# Editing an antibody Fv against the ATP synthase epsilon chain

The target is the ATP synthase epsilon chain from Planctomycetota: MSDFTKPLKCVIISPAGKLLDCSAVGVTFIAHDGSVGVLSNHMPMLCELGLGIMEVELVSTAPKTTPKKFALIDGGFALIHSNMINIIANDAVPGWDLKKEKIDILIESGKKKIKGVPETSEIYTHQTKKNALLEKLVAIAG

The starting Fv, numbered sequentially along each chain: VH: EVQLVESGGGLVQPGGSLRLSCAASGFNNKFSIQVWVRQAPGKGLEWVAFIVNPISEAYYADTMKGRFTISRDNSKNTLYLQMNSLRAEDTAVYYCTRTNLDNLTFDVWGQGTLVTVSS VL: DIQMTQSPSSLSASVGDRVTITCSASSSVSNVYWYQQKPGKSPKPWIYRTSNLQSGVPSRFSGSGSGTDFTLTISSLQPEDFATYYCQHLFSVPQTFGQGTKVEIK

Here is the predicted structure of the unmutated complex.
């Protein structure tokens, strides 16, 4: 059996910069067509990201704690190789250090982006789902 | 406007080396996925390598591994492909391109630079 | 590695014909991406995420499929559609292209 204590290195980067660089017990993210869980020694994989909330289970030095971090990821790639997972995100909103005012600004910006856009369009439905996930991110991270 | 311009191709003997350059403009250097793709005369497209900035992780097709090195010079906004131990089958037009992060296509391509490996 | 196999390798058709190009992956992929290339030119993105037309692509083009089997369809072939079409997956490294399908106007 592989050594289960070997941590998975998890990195999240976006056009805004590096958002996370940590040791993780496991990572769950949303691929374009479903949820994917990654543990230590996962086979090499490159995966297209969808829109969803990513969960990172952090390695903790404190006994019996498994702290978690959440981020909204909107497109990009997950690159899994050599016990590392690199999330190369088109857009990402970290749930840590999150203030409700910031989320409200993002939601309002999204509403302006779809003003006058047909409700059946991909742009409208994508942004509506994204706004709902931003609300969820505040709830689960707060 | 994003533009990519390749250079450095030419005639080289088997076993030789060349370094290809791809100058980029209108492009965010801080976060990018840049790609080399080649096309042998009369043949199809072949993925060669990509590099992810800022983590500078590079990945290669198996047939190029150990002979080719993809790299960047961020101060010059230039992508490189160092090609060593060249073989006749490496004869191709070499394109640089990038992954568009909104729709994941290779959306901007250079004009290509021809590498001919012949004795 | 995931292999992408296009069929046919080449075809000749008349203006107005319905043309279908298939792309088969050796194992399941999330989506395919289509490129058009004319002789002496660089490839252009054509269809992204299986079924979405790139900006400027005529509505006579469409894409469909899932899993391992994907298609590009031209509902009424036009003279400007003479080109080679490539499919590609992005699911894993290497991000392999199909061998191409050359479309010739009769």
């Amino acid at each position: 059996m592989s050594d289960f204590t070997k941590p998975l290195k998890c990195v999240i980067i976006s056009p805004a910069g590096k958002l996370l660089d940590c040791s993780a017990v496991g990572v769950t993210f949303i691929a374009h067509d479903g949820s994917v869980g990654v543990l230590s020694n996962h086979m090499p994989m490159l995966c297209e990201l969808g829109l969803g909330i990513m969960e990172v289970e952090l390695v903790s030095t404190a006994p019996k704690t498994t702290p978690k971090k959440f981020a909204l990821i909107d497109g990009g790639f997950a690159l899994i190789h050599s016990n590392m997972i690199n999330i190369i995100a088109n857009d990402a909103v970290p749930g840590w250090d999150l203030k409700k005012e910031k989320i409200d600004i993002l939601i309002e910006s999204g509403k302006k982006k779809i003003k006058g856009v047909p409700e059946t369009s991909e742009i409208y439905t994508h942004q509506t789902k994204k706004n709902a996930l931003l609300e969820k991110l505040v709830a689960i991270a707060g | 406007e994003v533009q990519l311009v390749e250079s450095g191709g030419g005639l080289v003997q088997p076993g030789g080396s060349l370094r290809l350059s791809c100058a980029a403009s209108g492009f965010n250097n801080k976060f990018s996925i840049q790609v080399w793709v080649r096309q042998a005369p009369g043949k199809g497209l072949e993925w060669v390598a990509f590099i992810v900035n800022p983590i500078s992780e590079a990945y290669y097709a198996d047939t190029m591994k150990g002979r080719f090195t993809i790299s960047r010079d961020n101060s010059k906004n230039t992508l490189y492909l160092q090609m060593n131990s060249l073989r006749a089958e490496d004869t191709a037009v070499y394109y640089c391109t990038r992954t568009n992060l909104d729709n994941l296509t290779f959306d901007v391509w250079g004009q290509g630079t021809l590498v001919t490996v012949s004795s | 590695d995931i292999q992408m196999t296009q069929s046919p390798s080449s075809l000749s058709a008349s203006v107005g014909d319905r043309v279908t190009i298939t792309c088969s992956a050796s194992s399941s992929v999330s989506n395919v991406y289509w490129y058009q290339q004319k002789p002496g030119k660089s490839p252009k993105p054509w269809i992204y995420r299986t079924s979405n037309l790139q900006s400027g692509v005529p509505s006579r083009f469409s894409g469909s499929g899932s899993g391992t089997d994907f298609t590009l369809t031209i509902s009424s072939l036009q003279p400007e559609d003479f080109a080679t079409y490539y499919c590609q997956h992005l699911f894993s490294v290497p991000q392999t292209f199909g061998q191409g399908t050359k479309v010739e106007i009769k």

Every structure and every change in binding described here is a computational prediction, not a measurement.

## Trial 1: heavy Leu101→Gly + light Ser92→Asn

Q: What happens with heavy Leu101→Gly in CDR-H3 and light Ser92→Asn in CDR-L3?

A: The predicted effect is large and positive, and this variant becomes the current lead. The starting Fv cannot be placed reliably on the target, but this one can. The backbone of heavy Gly101 hydrogen-bonds to the backbone of target Gly76 and to target Asn90, while light Asn92 rests against target Pro44. Removing the leucine side chain plausibly lets CDR-H3 come close enough for its main chain to bond, though the two edits arrive together and their shares are unknown.

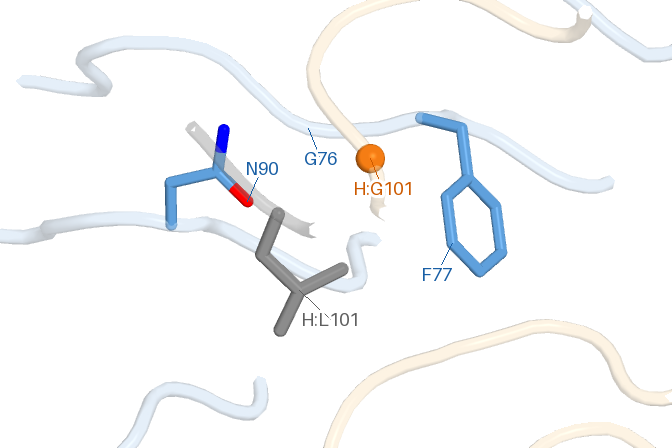
Heavy Leu101→Gly, with the old side chain in gray, the new residue in orange, and target Gly76, Phe77 and Asn90 in blue. Only one of the repeated predictions is pictured each time, with dashes for its possible hydrogen bonds; the text follows the consensus of the predictions, so the two can differ.

## Trial 2: heavy Ile55→Thr + heavy Leu104→Phe

Q: How does the current lead respond to heavy Ile55→Thr in CDR-H2 with heavy Leu104→Phe in CDR-H3?

A: The predicted effect is strongly negative, so neither edit is kept. In the current lead, heavy Ile55 lies against target Ile13 and Asn86. Heavy Leu104 nestles among target Leu46, Cys47, Glu48 and Phe77, and its backbone hydrogen-bonds to that glutamate. After the edits, the Fv has no dependable placement. A rigid ring may not fit the leucine's niche, or the smaller, more polar threonine may cover target Ile13 poorly.

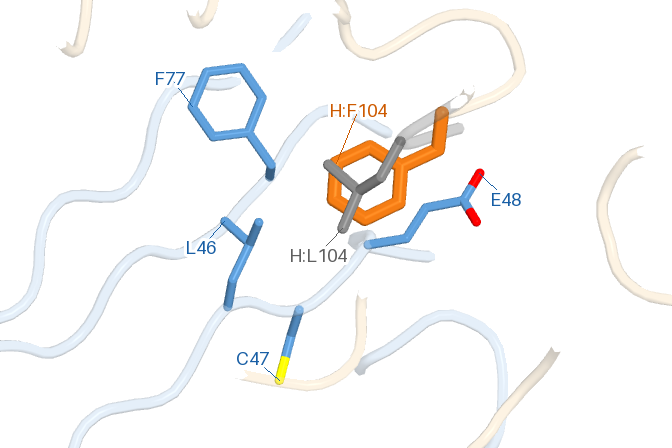
Heavy Leu104→Phe with target Leu46, Cys47, Glu48 and Phe77.

## Trial 3: heavy Gly101→Phe + light Arg49→Tyr

Q: What do two aromatic edits do, heavy Gly101→Phe in CDR-H3 and light Arg49→Tyr in CDR-L2?

A: They have a large negative predicted effect, and the current lead stands. Light Arg49 lies along target His32 and Glu48, hydrogen-bonding to the first and forming a salt bridge with the second. Tyrosine has no positive charge to offer that glutamate. Phenylalanine, meanwhile, adds bulk just where heavy Gly101 meets the target backbone. Either change could explain why the modelled complex loses its clear arrangement.

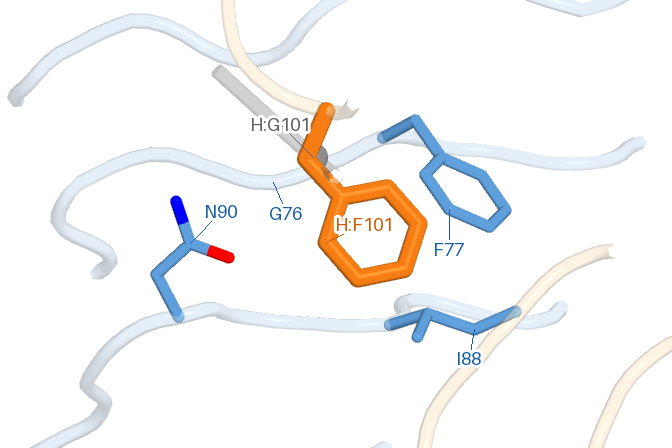
Heavy Gly101→Phe with target Gly76, Phe77, Ile88 and Asn90.

## Trial 4: heavy Asn103→Ser + light Leu90→Arg

Q: What comes of pairing heavy Asn103→Ser in CDR-H3 with light Leu90→Arg in CDR-L3?

A: The predicted effect is negative, and the pair is dropped. Little changes at the edited sites: heavy residue 103 grazes target Glu48 before and after, and light residue 90 does the same with target Leu46. Elsewhere, however, heavy Gly101 loses its hydrogen bond to target Asn90. One possibility is that a long, charged arginine is awkward beside this hydrophobic patch and shifts the neighboring loops.

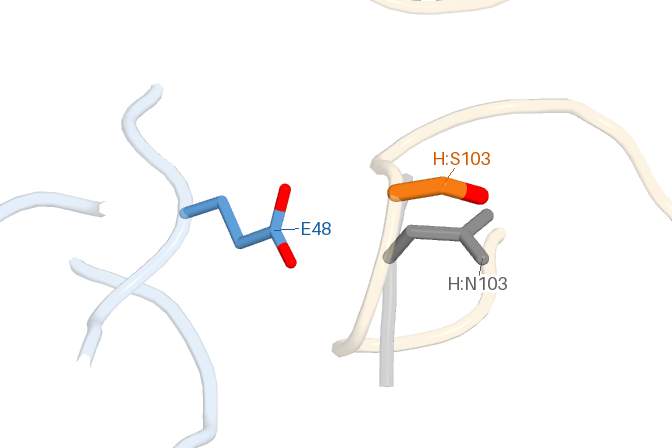
Heavy Asn103→Ser with target Glu48.

## Trial 5: heavy Ile33→Ser + heavy Leu104→Trp

Q: How do heavy Ile33→Ser in CDR-H1 and heavy Leu104→Trp in CDR-H3 fare?

A: Their predicted effect is sharply negative, leaving the current lead in place. Heavy Ile33 and Leu104 both press against target Leu46 and Phe77, and with them replaced no trustworthy binding geometry emerges. Serine offers little hydrophobic surface, while tryptophan probably demands too much room. Both aromatic replacements of heavy Leu104 have now accompanied a steep fall, although each came with another edit.

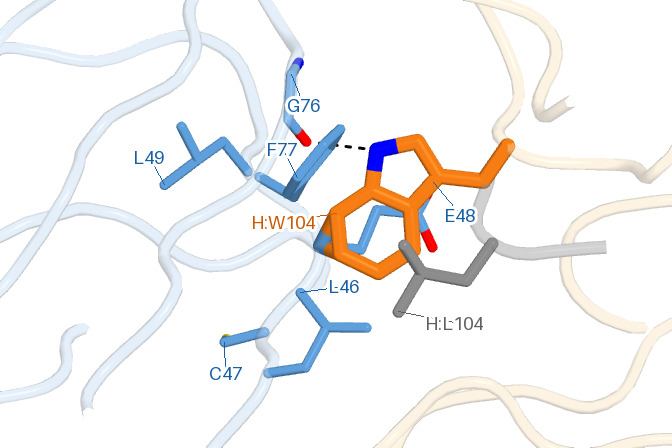
Heavy Leu104→Trp with target Leu46, Cys47, Glu48, Leu49, Gly76 and Phe77.

## Trial 6: heavy Phe31→Ile + heavy Gly101→Ala

Q: What follows from heavy Phe31→Ile in CDR-H1 together with heavy Gly101→Ala in CDR-H3?

A: The predicted effect is negative, and both edits are set aside. Heavy Ile31 keeps the phenylalanine's contacts with target Ser14, Pro15 and Ile88 and also reaches target Ile13. Heavy Ala101 still bonds to target Asn90 but no longer to target Gly76. Nearby, heavy Leu104 loses touch with target Leu46 and Cys47 and gives up its hydrogen bond to target Glu48. The losses cluster in CDR-H3, suggesting that even a methyl group at heavy position 101 displaces the loop.

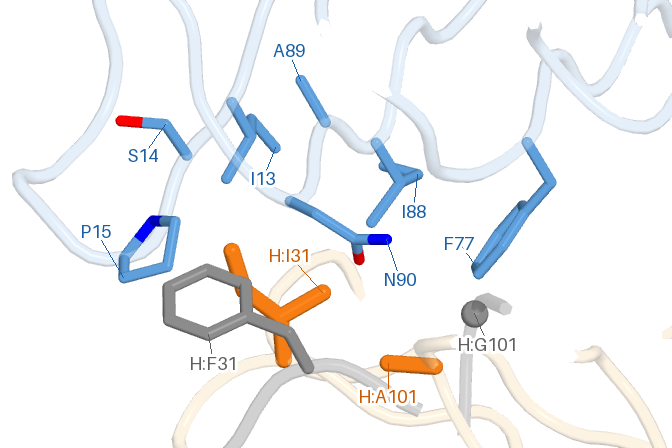
Heavy Phe31→Ile + heavy Gly101→Ala with target Ile13, Ser14, Pro15, Phe77, Ile88 and Asn90.

## Trial 7: heavy Phe31→Leu

Q: What does heavy Phe31→Leu in CDR-H1 do alone?

A: The predicted effect is about neutral, so the current lead keeps its phenylalanine. Leucine sits against target Ser14, Pro15 and Ile88, just as the ring does. This patch appears to need only a nonpolar surface of reasonable size, which an aliphatic side chain can supply about as well as an aromatic one.

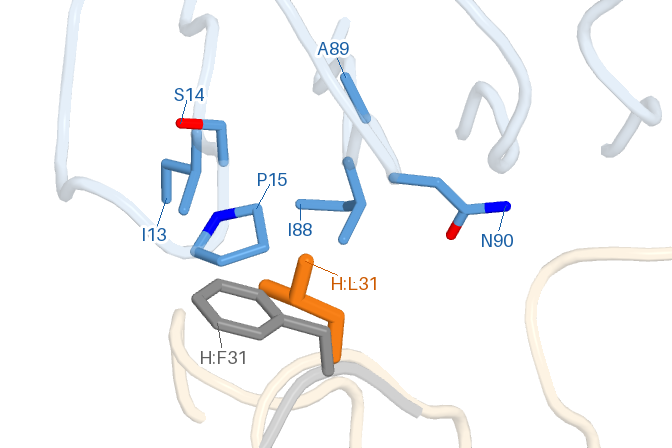
Heavy Phe31→Leu with target Ile13, Ser14, Pro15, Ile88, Ala89 and Asn90.

## Trial 8: heavy Ile55→His + light Asn31→His

Q: What about two histidines, heavy Ile55→His in CDR-H2 and light Asn31→His in CDR-L1?

A: Together they have a negative predicted effect and are not carried forward. Light His31 hydrogen-bonds to target Asp33, which the asparagine only brushes. Heavy His55 stays on target Ile13 but trades target Asn86 for Val11. Heavy Phe50 now meets target Leu79, and heavy Glu57 gains a hydrogen bond to target Asn86.

Against that, heavy Val52 comes off target Phe77, and the backbone bonds from heavy Gly101 to target Asn90 and from heavy Leu104 to target Glu48 disappear. The Fv seems to shift, gaining contacts that do not make up for those lost around CDR-H3.

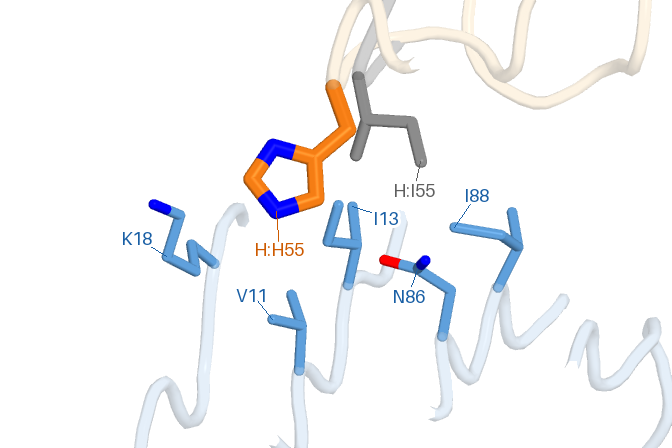
Heavy Ile55→His with target Val11, Ile13, Lys18, Asn86 and Ile88.

## Trial 9: heavy Gly101→Ser + light Phe91→Val

Q: Where do heavy Gly101→Ser in CDR-H3 and light Phe91→Val in CDR-L3 take the design?

A: The predicted effect is large and negative, and the current lead is unchanged. Both original residues bond main chain to main chain, heavy Gly101 with target Gly76 and light Phe91 with target Leu46. The variant cannot be positioned with any confidence. Backbone bonds still depend on side chains, which help set a loop's shape: serine lacks glycine's conformational freedom, and beta-branched valine restricts the backbone more than phenylalanine does. Either could pull a loop out of alignment.

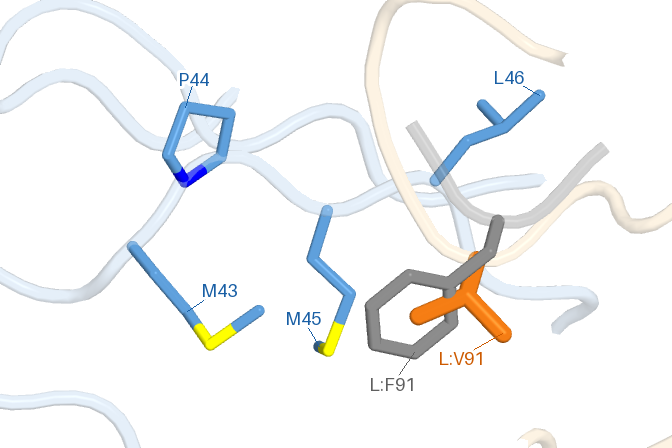
Light Phe91→Val with target Met43, Pro44, Met45 and Leu46.

## Trial 10: heavy Phe31→Leu + heavy Pro54→Val

Q: What happens when heavy Phe31→Leu in CDR-H1 comes with heavy Pro54→Val in CDR-H2?

A: The predicted effect is positive, and both edits enter the current lead. Heavy Leu31 again covers target Ser14, Pro15 and Ile88. Where heavy Pro54 meets only target Ile13, the valine spans target Ile13 and Ile88, a good chemical match for its branched hydrocarbon. Heavy Asn103 also settles against target Glu48. Since heavy Phe31→Leu alone is about neutral, the valine is the likely source of the gain, by itself or in concert with the leucine.

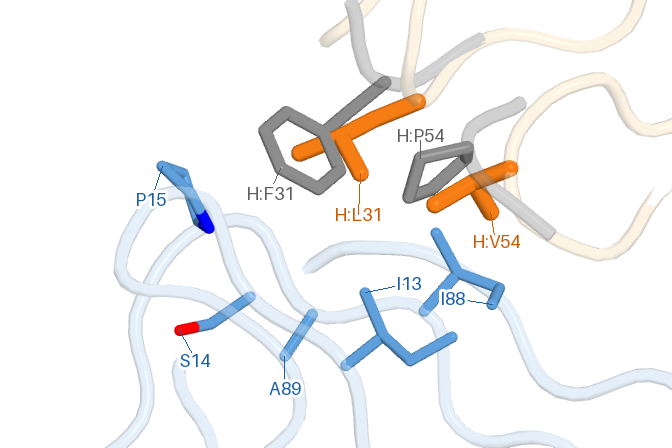
Heavy Phe31→Leu + heavy Pro54→Val with target Ile13, Ser14, Pro15, Ile88 and Ala89.

## Trial 11: light Leu90→Thr

Q: How does light Leu90→Thr in CDR-L3 play out?

A: This edit has a positive predicted effect and joins the current lead. The leucine skims target Leu46 and Glu48, whereas the threonine skims only target Leu46. Heavy Ile33 also loses its contact with that target leucine. These contacts do not explain the improvement. A compact side chain may simply suit the loop here, which would fit the decline seen when arginine was one of a pair of edits.

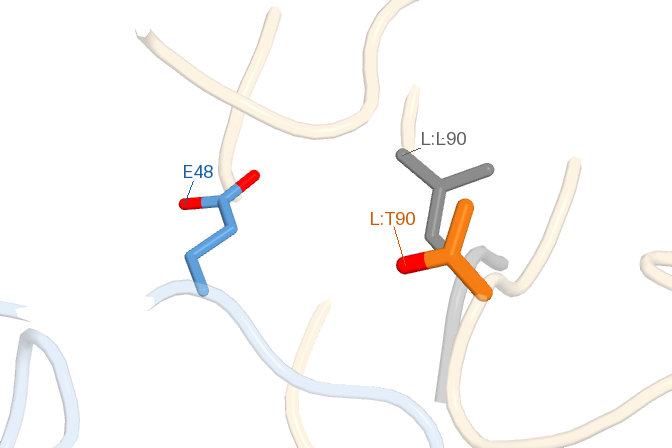
Light Leu90→Thr with target Glu48.

## Trial 12: heavy Asn103→Ser + light Gln95→Met

Q: What results from heavy Asn103→Ser in CDR-H3 alongside light Gln95→Met in CDR-L3?

A: The predicted effect is close to nil, and neither edit is adopted. Light Met95 leans on target Leu46 as the glutamine does. Heavy Ser103 makes a fainter contact with target Glu48 than the asparagine, and heavy Leu104 slips off target Cys47. Methionine is a natural partner for leucine, but any benefit seems either negligible or offset by these losses.

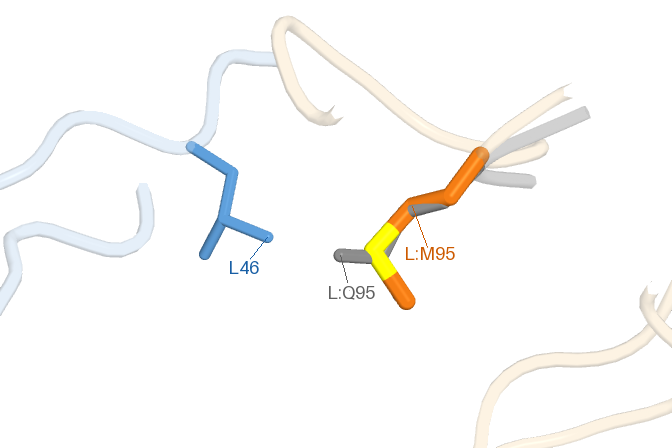
Light Gln95→Met with target Leu46.

## Trial 13: heavy Asn100→Ser + light Asn31→Tyr

Q: What do heavy Asn100→Ser in CDR-H3 and light Asn31→Tyr in CDR-L1 bring?

A: A positive predicted effect makes this variant the current lead. Heavy residue 100 has no lasting contact with the target in either form. Light Tyr31 brushes target His32 and Asp33, where the asparagine reaches only the aspartate. Meanwhile, heavy Asn103 eases away from target Glu48, and heavy Leu104 from target Cys47. The contacts give no clear reason for the gain. The tyrosine might shelter the rim of the interface, or the serine might help CDR-H3 take its shape.

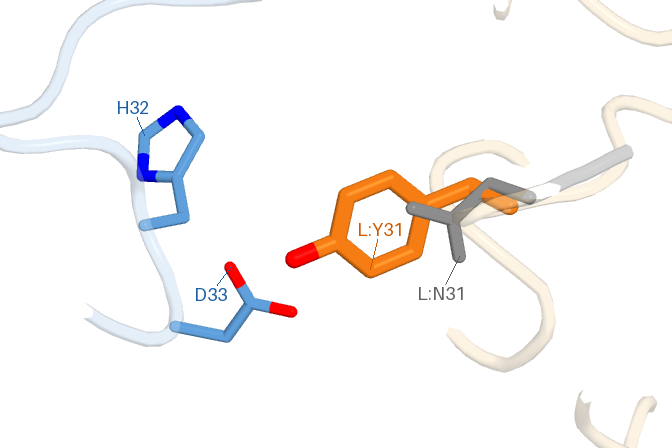
Light Asn31→Tyr with target His32 and Asp33.

## Trial 14: light Val93→Thr

Q: What is the effect of light Val93→Thr in CDR-L3?

A: The predicted effect is roughly neutral, so the valine stays. Neither side chain engages the target consistently, and the two are similar in shape, which may be why the swap matters so little. Heavy Phe50 picks up a contact with target Leu46, without evident benefit.

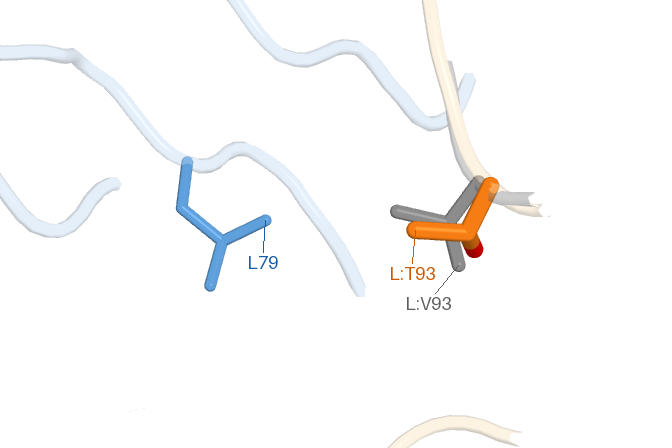
Light Val93→Thr with target Leu79.

## Trial 15: heavy Asn103→Ser

Q: How does heavy Asn103→Ser in CDR-H3 behave on its own?

A: Predicted binding is essentially unchanged, and the current lead keeps its asparagine. Both residues make only glancing contact with target Glu48. This points to light Leu90→Arg as the likelier cause of the decline in trial 4, although the surrounding design has changed since then.

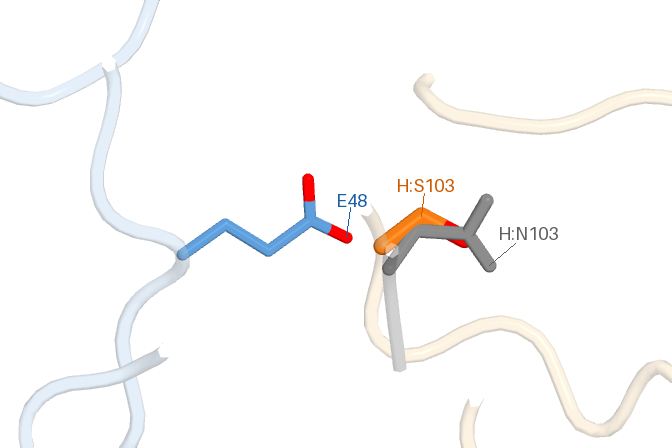
Heavy Asn103→Ser beside target Glu48.

## The final design

The best design overall is the one from trial 13, and its predicted binding is far better than that of the start. It carries heavy Phe31→Leu + Pro54→Val + Asn100→Ser + Leu101→Gly and light Asn31→Tyr + Leu90→Thr + Ser92→Asn.

Its sequence: VH: EVQLVESGGGLVQPGGSLRLSCAASGFNNKLSIQVWVRQAPGKGLEWVAFIVNVISEAYYADTMKGRFTISRDNSKNTLYLQMNSLRAEDTAVYYCTRTSGDNLTFDVWGQGTLVTVSS VL: DIQMTQSPSSLSASVGDRVTITCSASSSVSYVYWYQQKPGKSPKPWIYRTSNLQSGVPSRFSGSGSGTDFTLTISSLQPEDFATYYCQHTFNVPQTFGQGTKVEIK

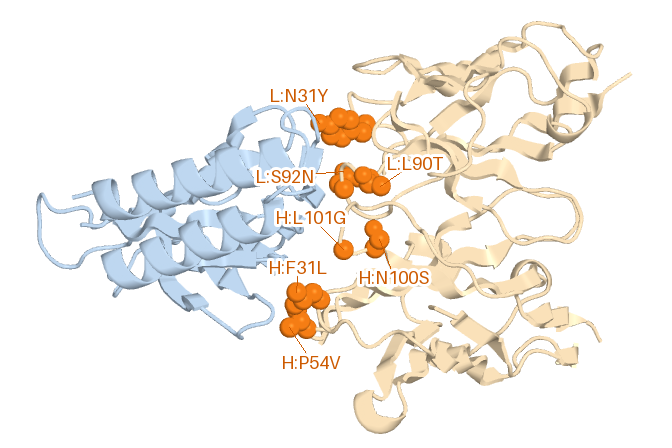
The whole final complex, with the target in pale blue, the binder in pale orange and the side chains that differ from the start as orange spheres.

## What this target wants from a binder

The predictions favor a close backbone approach by CDR-H3, with glycine at heavy position 101. In the final model it hydrogen-bonds to target Asn90, although its earlier bond to target Gly76 is no longer seen. They also favor keeping heavy Leu104, which fits against target Leu46, Glu48 and Phe77 and bonds to the glutamate through its backbone.

Around that loop, medium-sized hydrophobic side chains do well. Heavy Ile33 and Val52 cover target Phe77, heavy Val54 bridges target Ile13 and Ile88, and heavy Ile55 rests on target Asn86. Leucine or phenylalanine at heavy position 31 suits target Ser14, Pro15 and Ile88.

Polar contacts complete the modelled interface. Light Arg49 pairs with target Glu48 and hydrogen-bonds to target His32, and light Phe91 bonds backbone to backbone with target Leu46, which light Gln95 also touches. Light Tyr33 hydrogen-bonds to target Glu48, while heavy Tyr59 lies on target Leu79 and bonds to target His81, though neither tyrosine is tested by an edit. At light position 90, threonine is preferred to leucine.

The predictions disfavor any of the side chains tried at heavy position 101, aromatic rings at heavy 104, polar replacements at heavy 33 or 55, arginine at light 90, and the loss of light Arg49 or Phe91. All of these warnings come from paired edits, so each is an inference. Overall, the predictions favor preserving the backbone hydrogen bonds and their hydrophobic surroundings over adding new contacts at their expense.